Client: The target is an archaeal ASCH domain-containing protein, possibly just one domain of it. The site is a largely hydrophobic patch of strands, together with both ends of the chain, and the binder is a nanobody.

Target sequence: MKKLKFDAKYLSKILSGSKTTTLRLGKKEEYSPGDIVEVYVGNNFIGLAKIKNIKYLKWNELTDDEIKRDGFISKEDLKKDLVQYYGEFPEDAEFTLIEFELI

Starting nanobody: QVQLQESGGGLVQPGGSLRLSCAASGFTISTYYMYWVRQAPEKGLEWVSTIVYENGETYYADSVKGRFTVSRDNAKNTLYLQMNSLKPEDAAQYYCAKGWNSPSGIGGYYRGQGTQVTVSS

Structure prediction before any mutation:
Amino acid sequence: MKKLKFDAKYLSKILSGSKTTTLRLGKKEEYSPGDIVEVYVGNNFIGLAKIKNIKYLKWNELTDDEIKRDGFISKEDLKKDLVQYYGEFPEDAEFTLIEFELI
Amino acid sequence: QVQLQESGGGLVQPGGSLRLSCAASGFTISTYYMYWVRQAPEKGLEWVSTIVYENGETYYADSVKGRFTVSRDNAKNTLYLQMNSLKPEDAAQYYCAKGWNSPSGIGGYYRGQGTQVTVSS
């Protein structure tokens, strides 16, 4: 079964529902809507999730609504967070936005 | 008040079998996704098995598929895990857990105190 792994700091946002998406660098073709995946936060299994939607987009195409669903106040805060994992990236960097629902 | 109580753990030899039980109170197990998870010493929680509420479909981690069977008895409000062909790597504290019950909102996740499974070398 496929997995979604999250940094431990996202636990409360994921459990509360303020983070219902994850933004992954590159085109992640291994995920499809309807997939059931394991969700890990840190080293802990949290639950299974259903993939609700997959969107491929460039960084400069990200909307304010998408940023908020990803659990961030602003695009700047989200970028600071992503740079910790991926390093600096250009404004046209390709991302995969994965919407998930814990089941 | 939601309560989950696991039982049936113990010491078995490699290749042996155990059946774990999870008695639930404060909610109806047939209306939630129900989970078995486990934790070995100094490791994080690992998914073992899930039974879905809609149709009773079952899912298993690759490491236990073909050896473990999750089931439920709705009349007793009890979840079971039949564990066959046990291996040393199956040794862990086993927990049952109640999944989320809200399609559009925040649901509660609850886990019992667990029951220990030890596989002798």

How do they meet?

Consultant: All the structures and binding effects here come from computation, not measurement. Numbering runs sequentially along each chain, not by an antibody scheme.

In the binder's framework, Val37 and Trp47 rest against target Phe45, and Trp47 also reaches target Met1, Glu38 and Leu48. The backbone of binder Leu45 hydrogen-bonds to target Asn44 and Phe45. The binder's CDR loops contribute Tyr33, Tyr35, Thr50, Tyr59 and Trp100.

Client: Binder Tyr35, in CDR1, lies against target Phe45, Gly47 and Leu48 and hydrogen-bonds to the backbone of Leu48 and Ile103. How should the Y35L mutant rank against the starting design?

Consultant: Far below it in predicted binding. No reliable bound arrangement emerges. Leucine is hydrophobic too, but probably cannot make up for the ring's reach and the hydroxyl's hydrogen bonds.

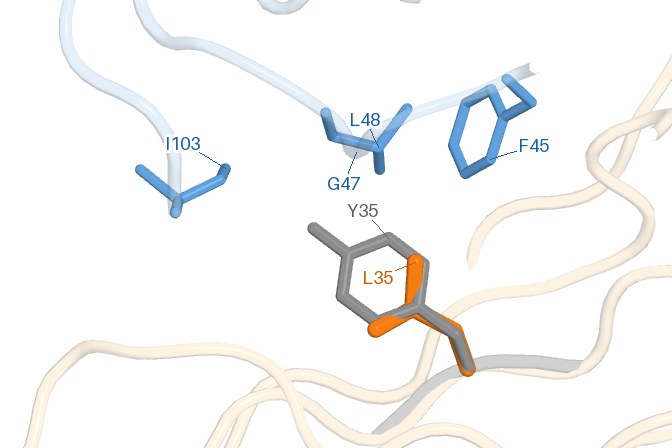
Y35L laid onto the earlier pose, with the old side chain gray, the new one orange, and target Phe45, Gly47, Leu48 and Ile103 blue. Dashes in these pictures mark polar contacts in a single prediction; the text counts only contacts that most of the models share.

Client: Binder Asn101 and Ser102, in CDR3, have no lasting contact with the target. Does N101R with S102R tend to improve or spoil binding?

Consultant: It tends to improve predicted binding, making this the best design so far. Arg101 lies against target Glu101 and forms a salt bridge, while Arg102 finds no regular partner. The charge pairing is the likely benefit, though this mutant does not separate the mutations.

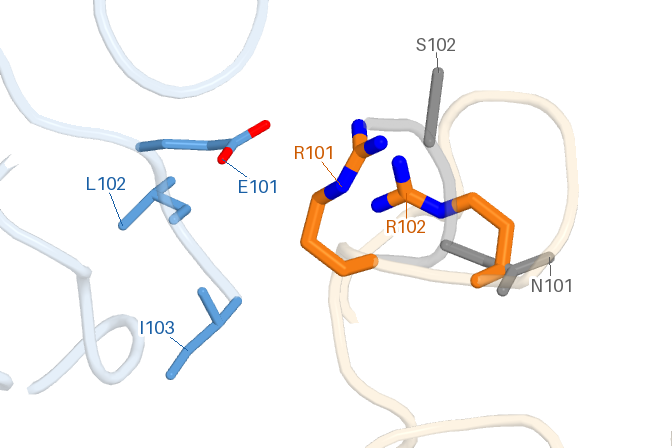
N101R and S102R, with target Glu101, Leu102 and Ile103.

Client: Binder Thr50, in CDR2, sits against target Leu48. Is the binder improved by T50F?

Consultant: It appears not; predicted binding worsens sharply. The nanobody has no dependable placement. A phenyl ring may be too bulky for the space threonine occupies beside that leucine.

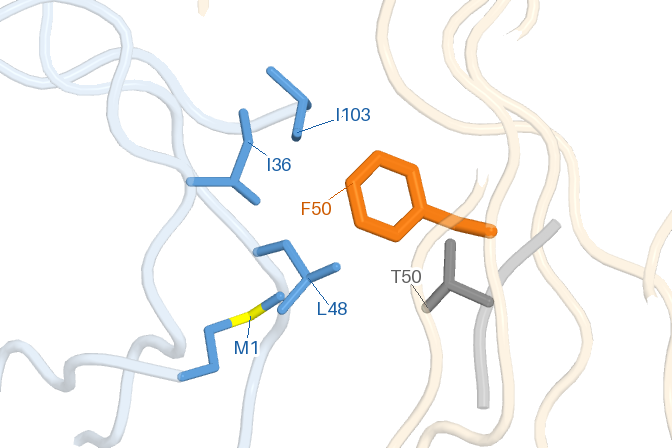
T50F, with target Met1, Ile36, Leu48 and Ile103.

Client: Y35K replaces the tyrosine that covers target Phe45, Gly47 and Leu48 and bonds to the target's backbone. Is it predicted to be an improvement?

Consultant: No, a long step backward, with no convincing complex. Lysine can donate hydrogen bonds, but it would probably bury a charge on a hydrophobic surface while giving up the ring.

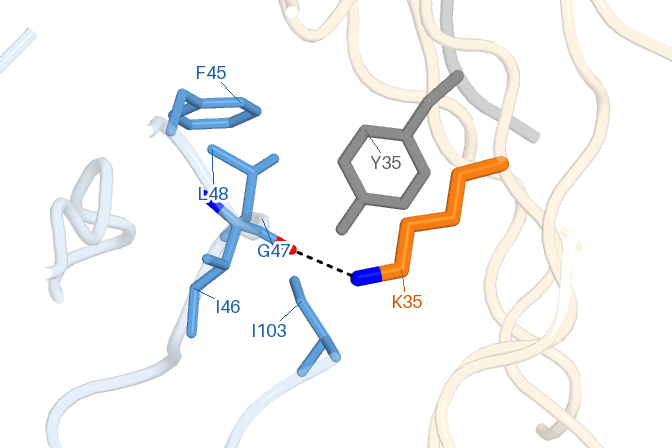
Y35K, with target Phe45, Ile46, Gly47, Leu48 and Ile103.

Client: Binder Val52, in CDR2, makes no consistent target contact. Is V52A affinity-enhancing, affinity-reducing or affinity-neutral?

Consultant: Affinity-enhancing, as computed, so it joins the arginines in the best design so far. Ala52 has no regular contact either, but binder Tyr59 now reaches target Leu48. A smaller side chain may let its neighbours settle closer, an indirect effect the contacts cannot establish.

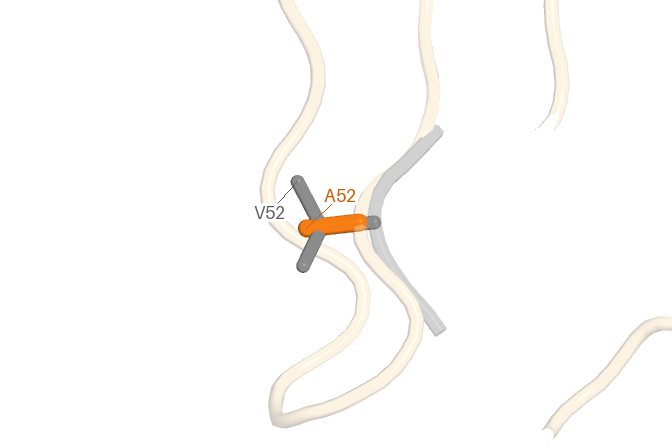
V52A, with no target residue near enough to draw.

Client: In CDR3, binder Trp100 now rests on target Ile46, Leu102 and Ile103, while binder Ile106 grazes target Leu15. Is W100V with I106Q predicted to strengthen or weaken binding?

Consultant: Predicted to weaken it. Val100 only brushes target Leu102 and Ile103, and Gln106 holds no contact. Losing tryptophan's broad hydrophobic face is a plausible cause, but either mutation could contribute.

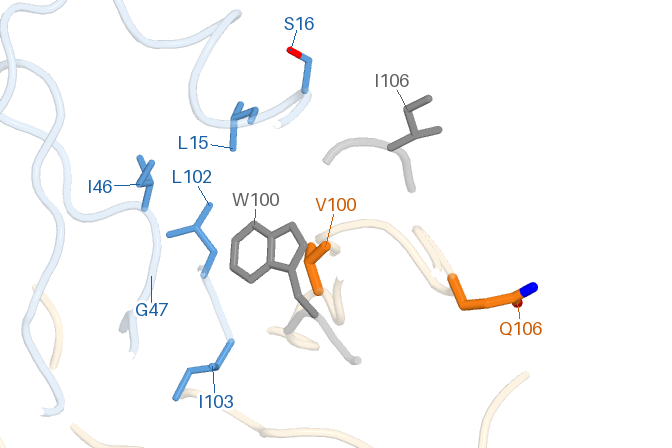
W100V and I106Q, with target Leu15, Ile46, Leu102 and Ile103 among the residues drawn.

Client: Binder Tyr59 leans on target Met1 and Leu48, and binder Ser104, in CDR3, skims target Ile14 and Gly17. Where does Y59H with S104F rank against the best design so far?

Consultant: Below it in predicted binding. His59 loses the tyrosine's contacts, and Phe104 only just reaches target Glu101 and Leu102. The pair seems to trade useful hydrophobic packing for marginal contact, though neither mutation is isolated.

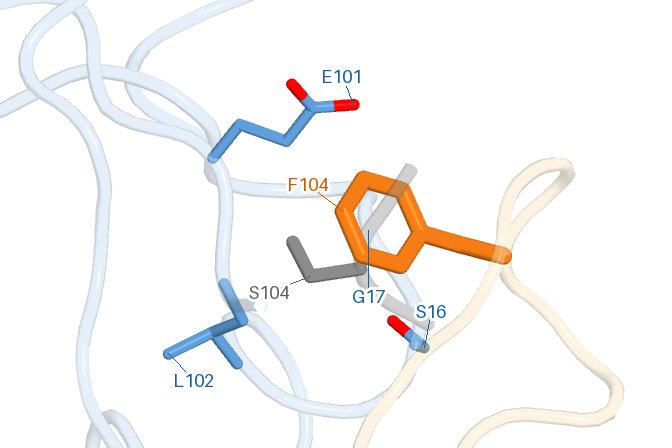
S104F, with the old binder laid onto the new pose beside target Ser16, Gly17, Glu101 and Leu102.

Client: Does I106L, at the binder residue that grazes target Leu15, tend to improve or spoil binding?

Consultant: It seems to do neither in the predictions, so Ile106 stays. Leu106 has no persistent contact, and so light a touch was probably worth little.

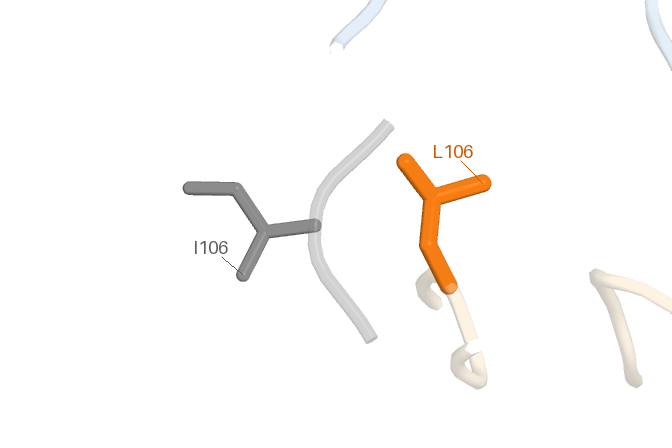
I106L, with the old binder laid onto the new pose and no target residue close enough to show.

Client: Binder Tyr33, in CDR1, rests on target Ile103, and binder Pro103, in CDR3, on target Glu101. Is the binder improved by Y33S with P103R?

Consultant: It appears not; modelled binding is far worse. Ser33 hardly reaches target Ile103, and Arg103 lies against target Glu101 without a salt bridge. The nanobody shifts: its Tyr59 gains target Ile36 and Ile103, and its Asp62 hydrogen-bonds to the backbone of target Met1.

Meanwhile, binder Tyr35 stops packing against target Ile103, and binder Leu45 loses its backbone hydrogen bonds to target Asn44 and Phe45. The new contacts apparently do not repay those losses.

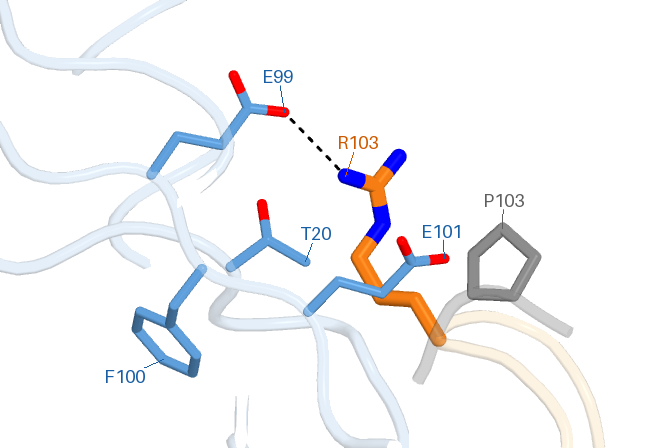
P103R, with target Thr20, Glu99, Phe100 and Glu101.

Client: Is Y33S alone, replacing the ring on target Ile103, predicted to be an improvement on the best design so far?

Consultant: No, a step backward. Serine again only skims Ile103, although binder Tyr59 picks up target Ile36. It is probably too small and polar to cover the isoleucine. The double mutant fares worse still, suggesting that P103R adds harm, at least alongside Ser33.

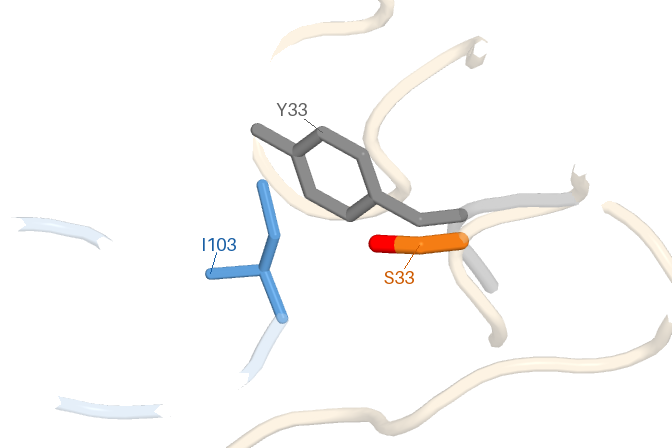
Y33S, with target Ile103.

Client: Binder Tyr35 currently contacts target Phe45, Gly47, Leu48 and Ile103, while binder Ser104 brushes target Ile14 and Gly17. How would you categorise Y35I with S104W?

Consultant: Strongly affinity-reducing, by prediction. Trp104 settles against target Leu102, but Ile35 holds no contact. Binder Thr50 also loses target Leu48, and binder Tyr59 loses target Met1. The earlier Tyr35 mutants make Y35I the likelier cause, without clearing S104W.

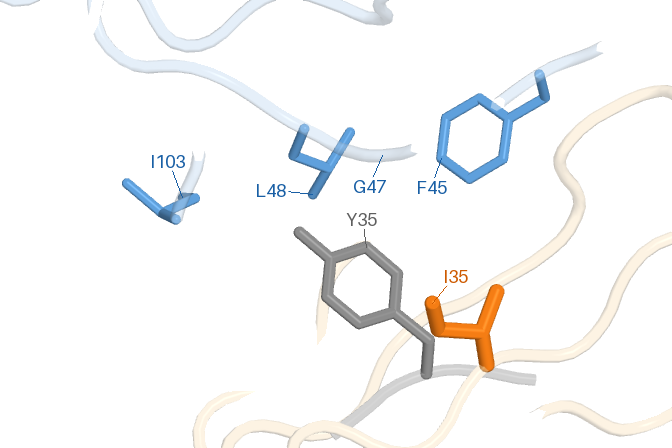
Y35I, with target Phe45, Gly47, Leu48 and Ile103.

Client: W100V with P103R replaces the tryptophan on target Ile46, Leu102 and Ile103 and the proline on target Glu101. Should that strengthen or weaken binding?

Consultant: It is predicted to weaken it. Val100 has no stable contact, Arg103 only grazes target Leu102 and Ile103, and binder Tyr35 loses its packing against Ile103. Both mutants containing W100V fall behind, which suggests a large side chain matters here, though neither tests it alone.

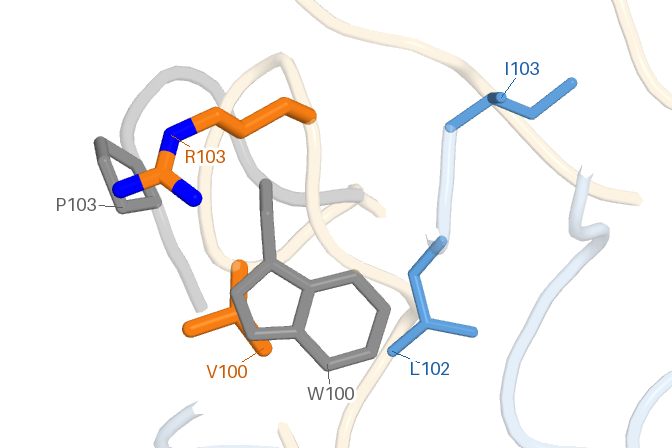
W100V and P103R, with the old binder laid onto the new pose beside target Leu102 and Ile103.

Client: How does Y33V, changing the tyrosine on target Ile103, rank against the best design so far?

Consultant: Far below it in computed binding, with no trustworthy placement. Hydrophobicity alone seems insufficient, since valine, like serine, lacks the ring's reach. The contacts do not explain why valine fares worse than serine.

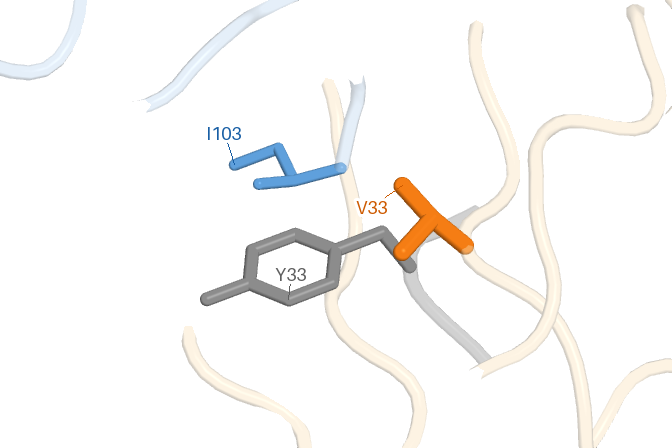
Y33V, with target Ile103.

Client: Binder Arg102 now lightly touches target Glu101 and Leu102. Does R102S, restoring the starting residue, tend to improve or spoil binding?

Consultant: It tends to improve modelled binding, and this becomes the best design so far. Ser102 has no lasting contact. However, binder Arg101 regains its salt bridge to target Glu101, which had lapsed in the preceding design, and meets target Ile103. Binder Ile106 also reaches Glu101.

Removing an adjacent positive charge may help Arg101 settle. The result also points to N101R as the useful half of the earlier pair.

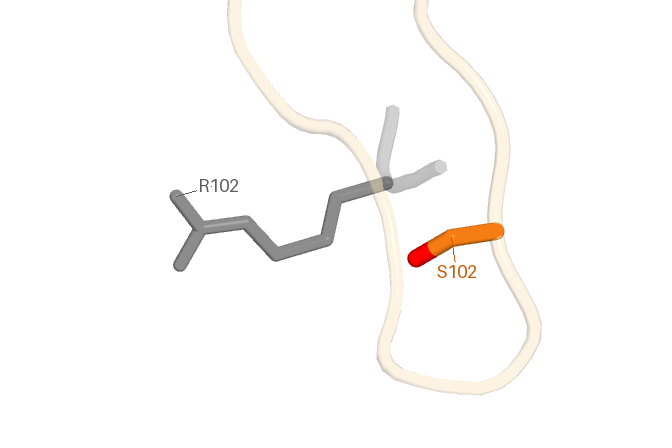
R102S, with the old binder laid onto the new pose and no target residue within drawing distance.

Client: Binder Tyr33 and Tyr35 both touch target Ile103, and Tyr35 also covers target Phe45, Gly47 and Leu48. Is the binder improved by Y33Q with Y35M?

Consultant: It appears not; expected binding falls steeply, and no credible complex emerges. Flexible side chains probably cannot stand in for the flat rings, though the loss cannot be divided between the mutations.

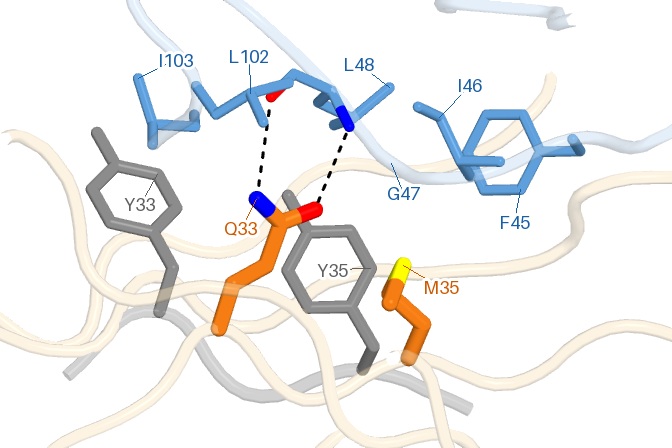
Y33Q and Y35M, with target Phe45, Ile46, Gly47, Leu48, Leu102 and Ile103.

Client: Y35A removes the ring from that same patch, along with the hydrogen bonds to the backbone of target Leu48 and Ile103. Is it predicted to be an improvement?

Consultant: No, a large step backward. Ala35 keeps no contact, the nanobody shifts, and binder Ile106 loses target Glu101. Like the other replacements here, alanine presumably cannot combine broad packing with those hydrogen bonds.

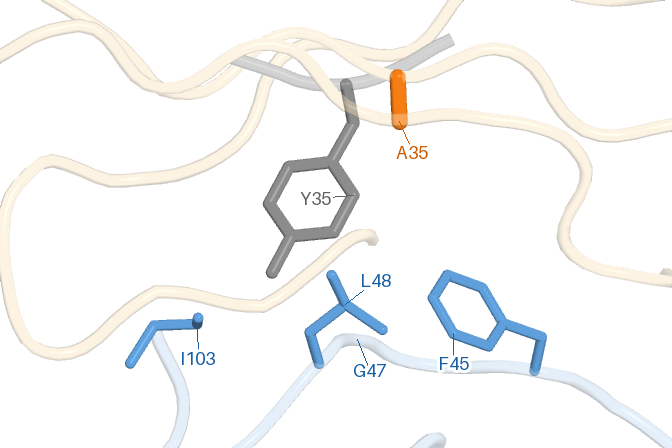
Y35A, with target Phe45, Gly47, Leu48 and Ile103.

Client: Which design is best overall?

Consultant: The one carrying V52A and N101R, with Ser102 restored. Its predicted binding is far better than the starting design's, and its interface is modelled with confidence.

Final nanobody: QVQLQESGGGLVQPGGSLRLSCAASGFTISTYYMYWVRQAPEKGLEWVSTIAYENGETYYADSVKGRFTVSRDNAKNTLYLQMNSLKPEDAAQYYCAKGWRSPSGIGGYYRGQGTQVTVSS

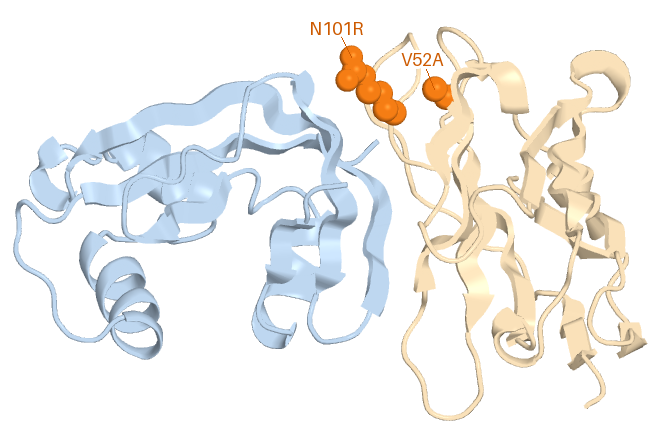
The whole final complex, with the target pale blue, the binder pale orange, and side chains that differ from the start as orange spheres.

Client: What does this target want from a binder?

Consultant: The predictions favor aromatic side chains over its hydrophobic patch, secured by hydrogen bonds to its backbone. Binder Tyr35 is the clearest case, supplying both. They also favor binder Tyr33 on target Ile103. On the weaker evidence of paired mutations, they favor binder Tyr59 on target Met1 and Leu48, and binder Trp100 across target Ile46, Gly47, Leu102 and Ile103. The binder's Val37, Leu45 and Trp47 engage target Phe45, though no mutant tests them.

Around that core, they favor a positive side chain at binder position 101 to pair with target Glu101, small residues at binder positions 52 and 102, and probably proline at 103. They argue against replacing the interface rings with aliphatic or polar side chains, putting a bulky ring at binder position 50, or placing a second arginine at 102.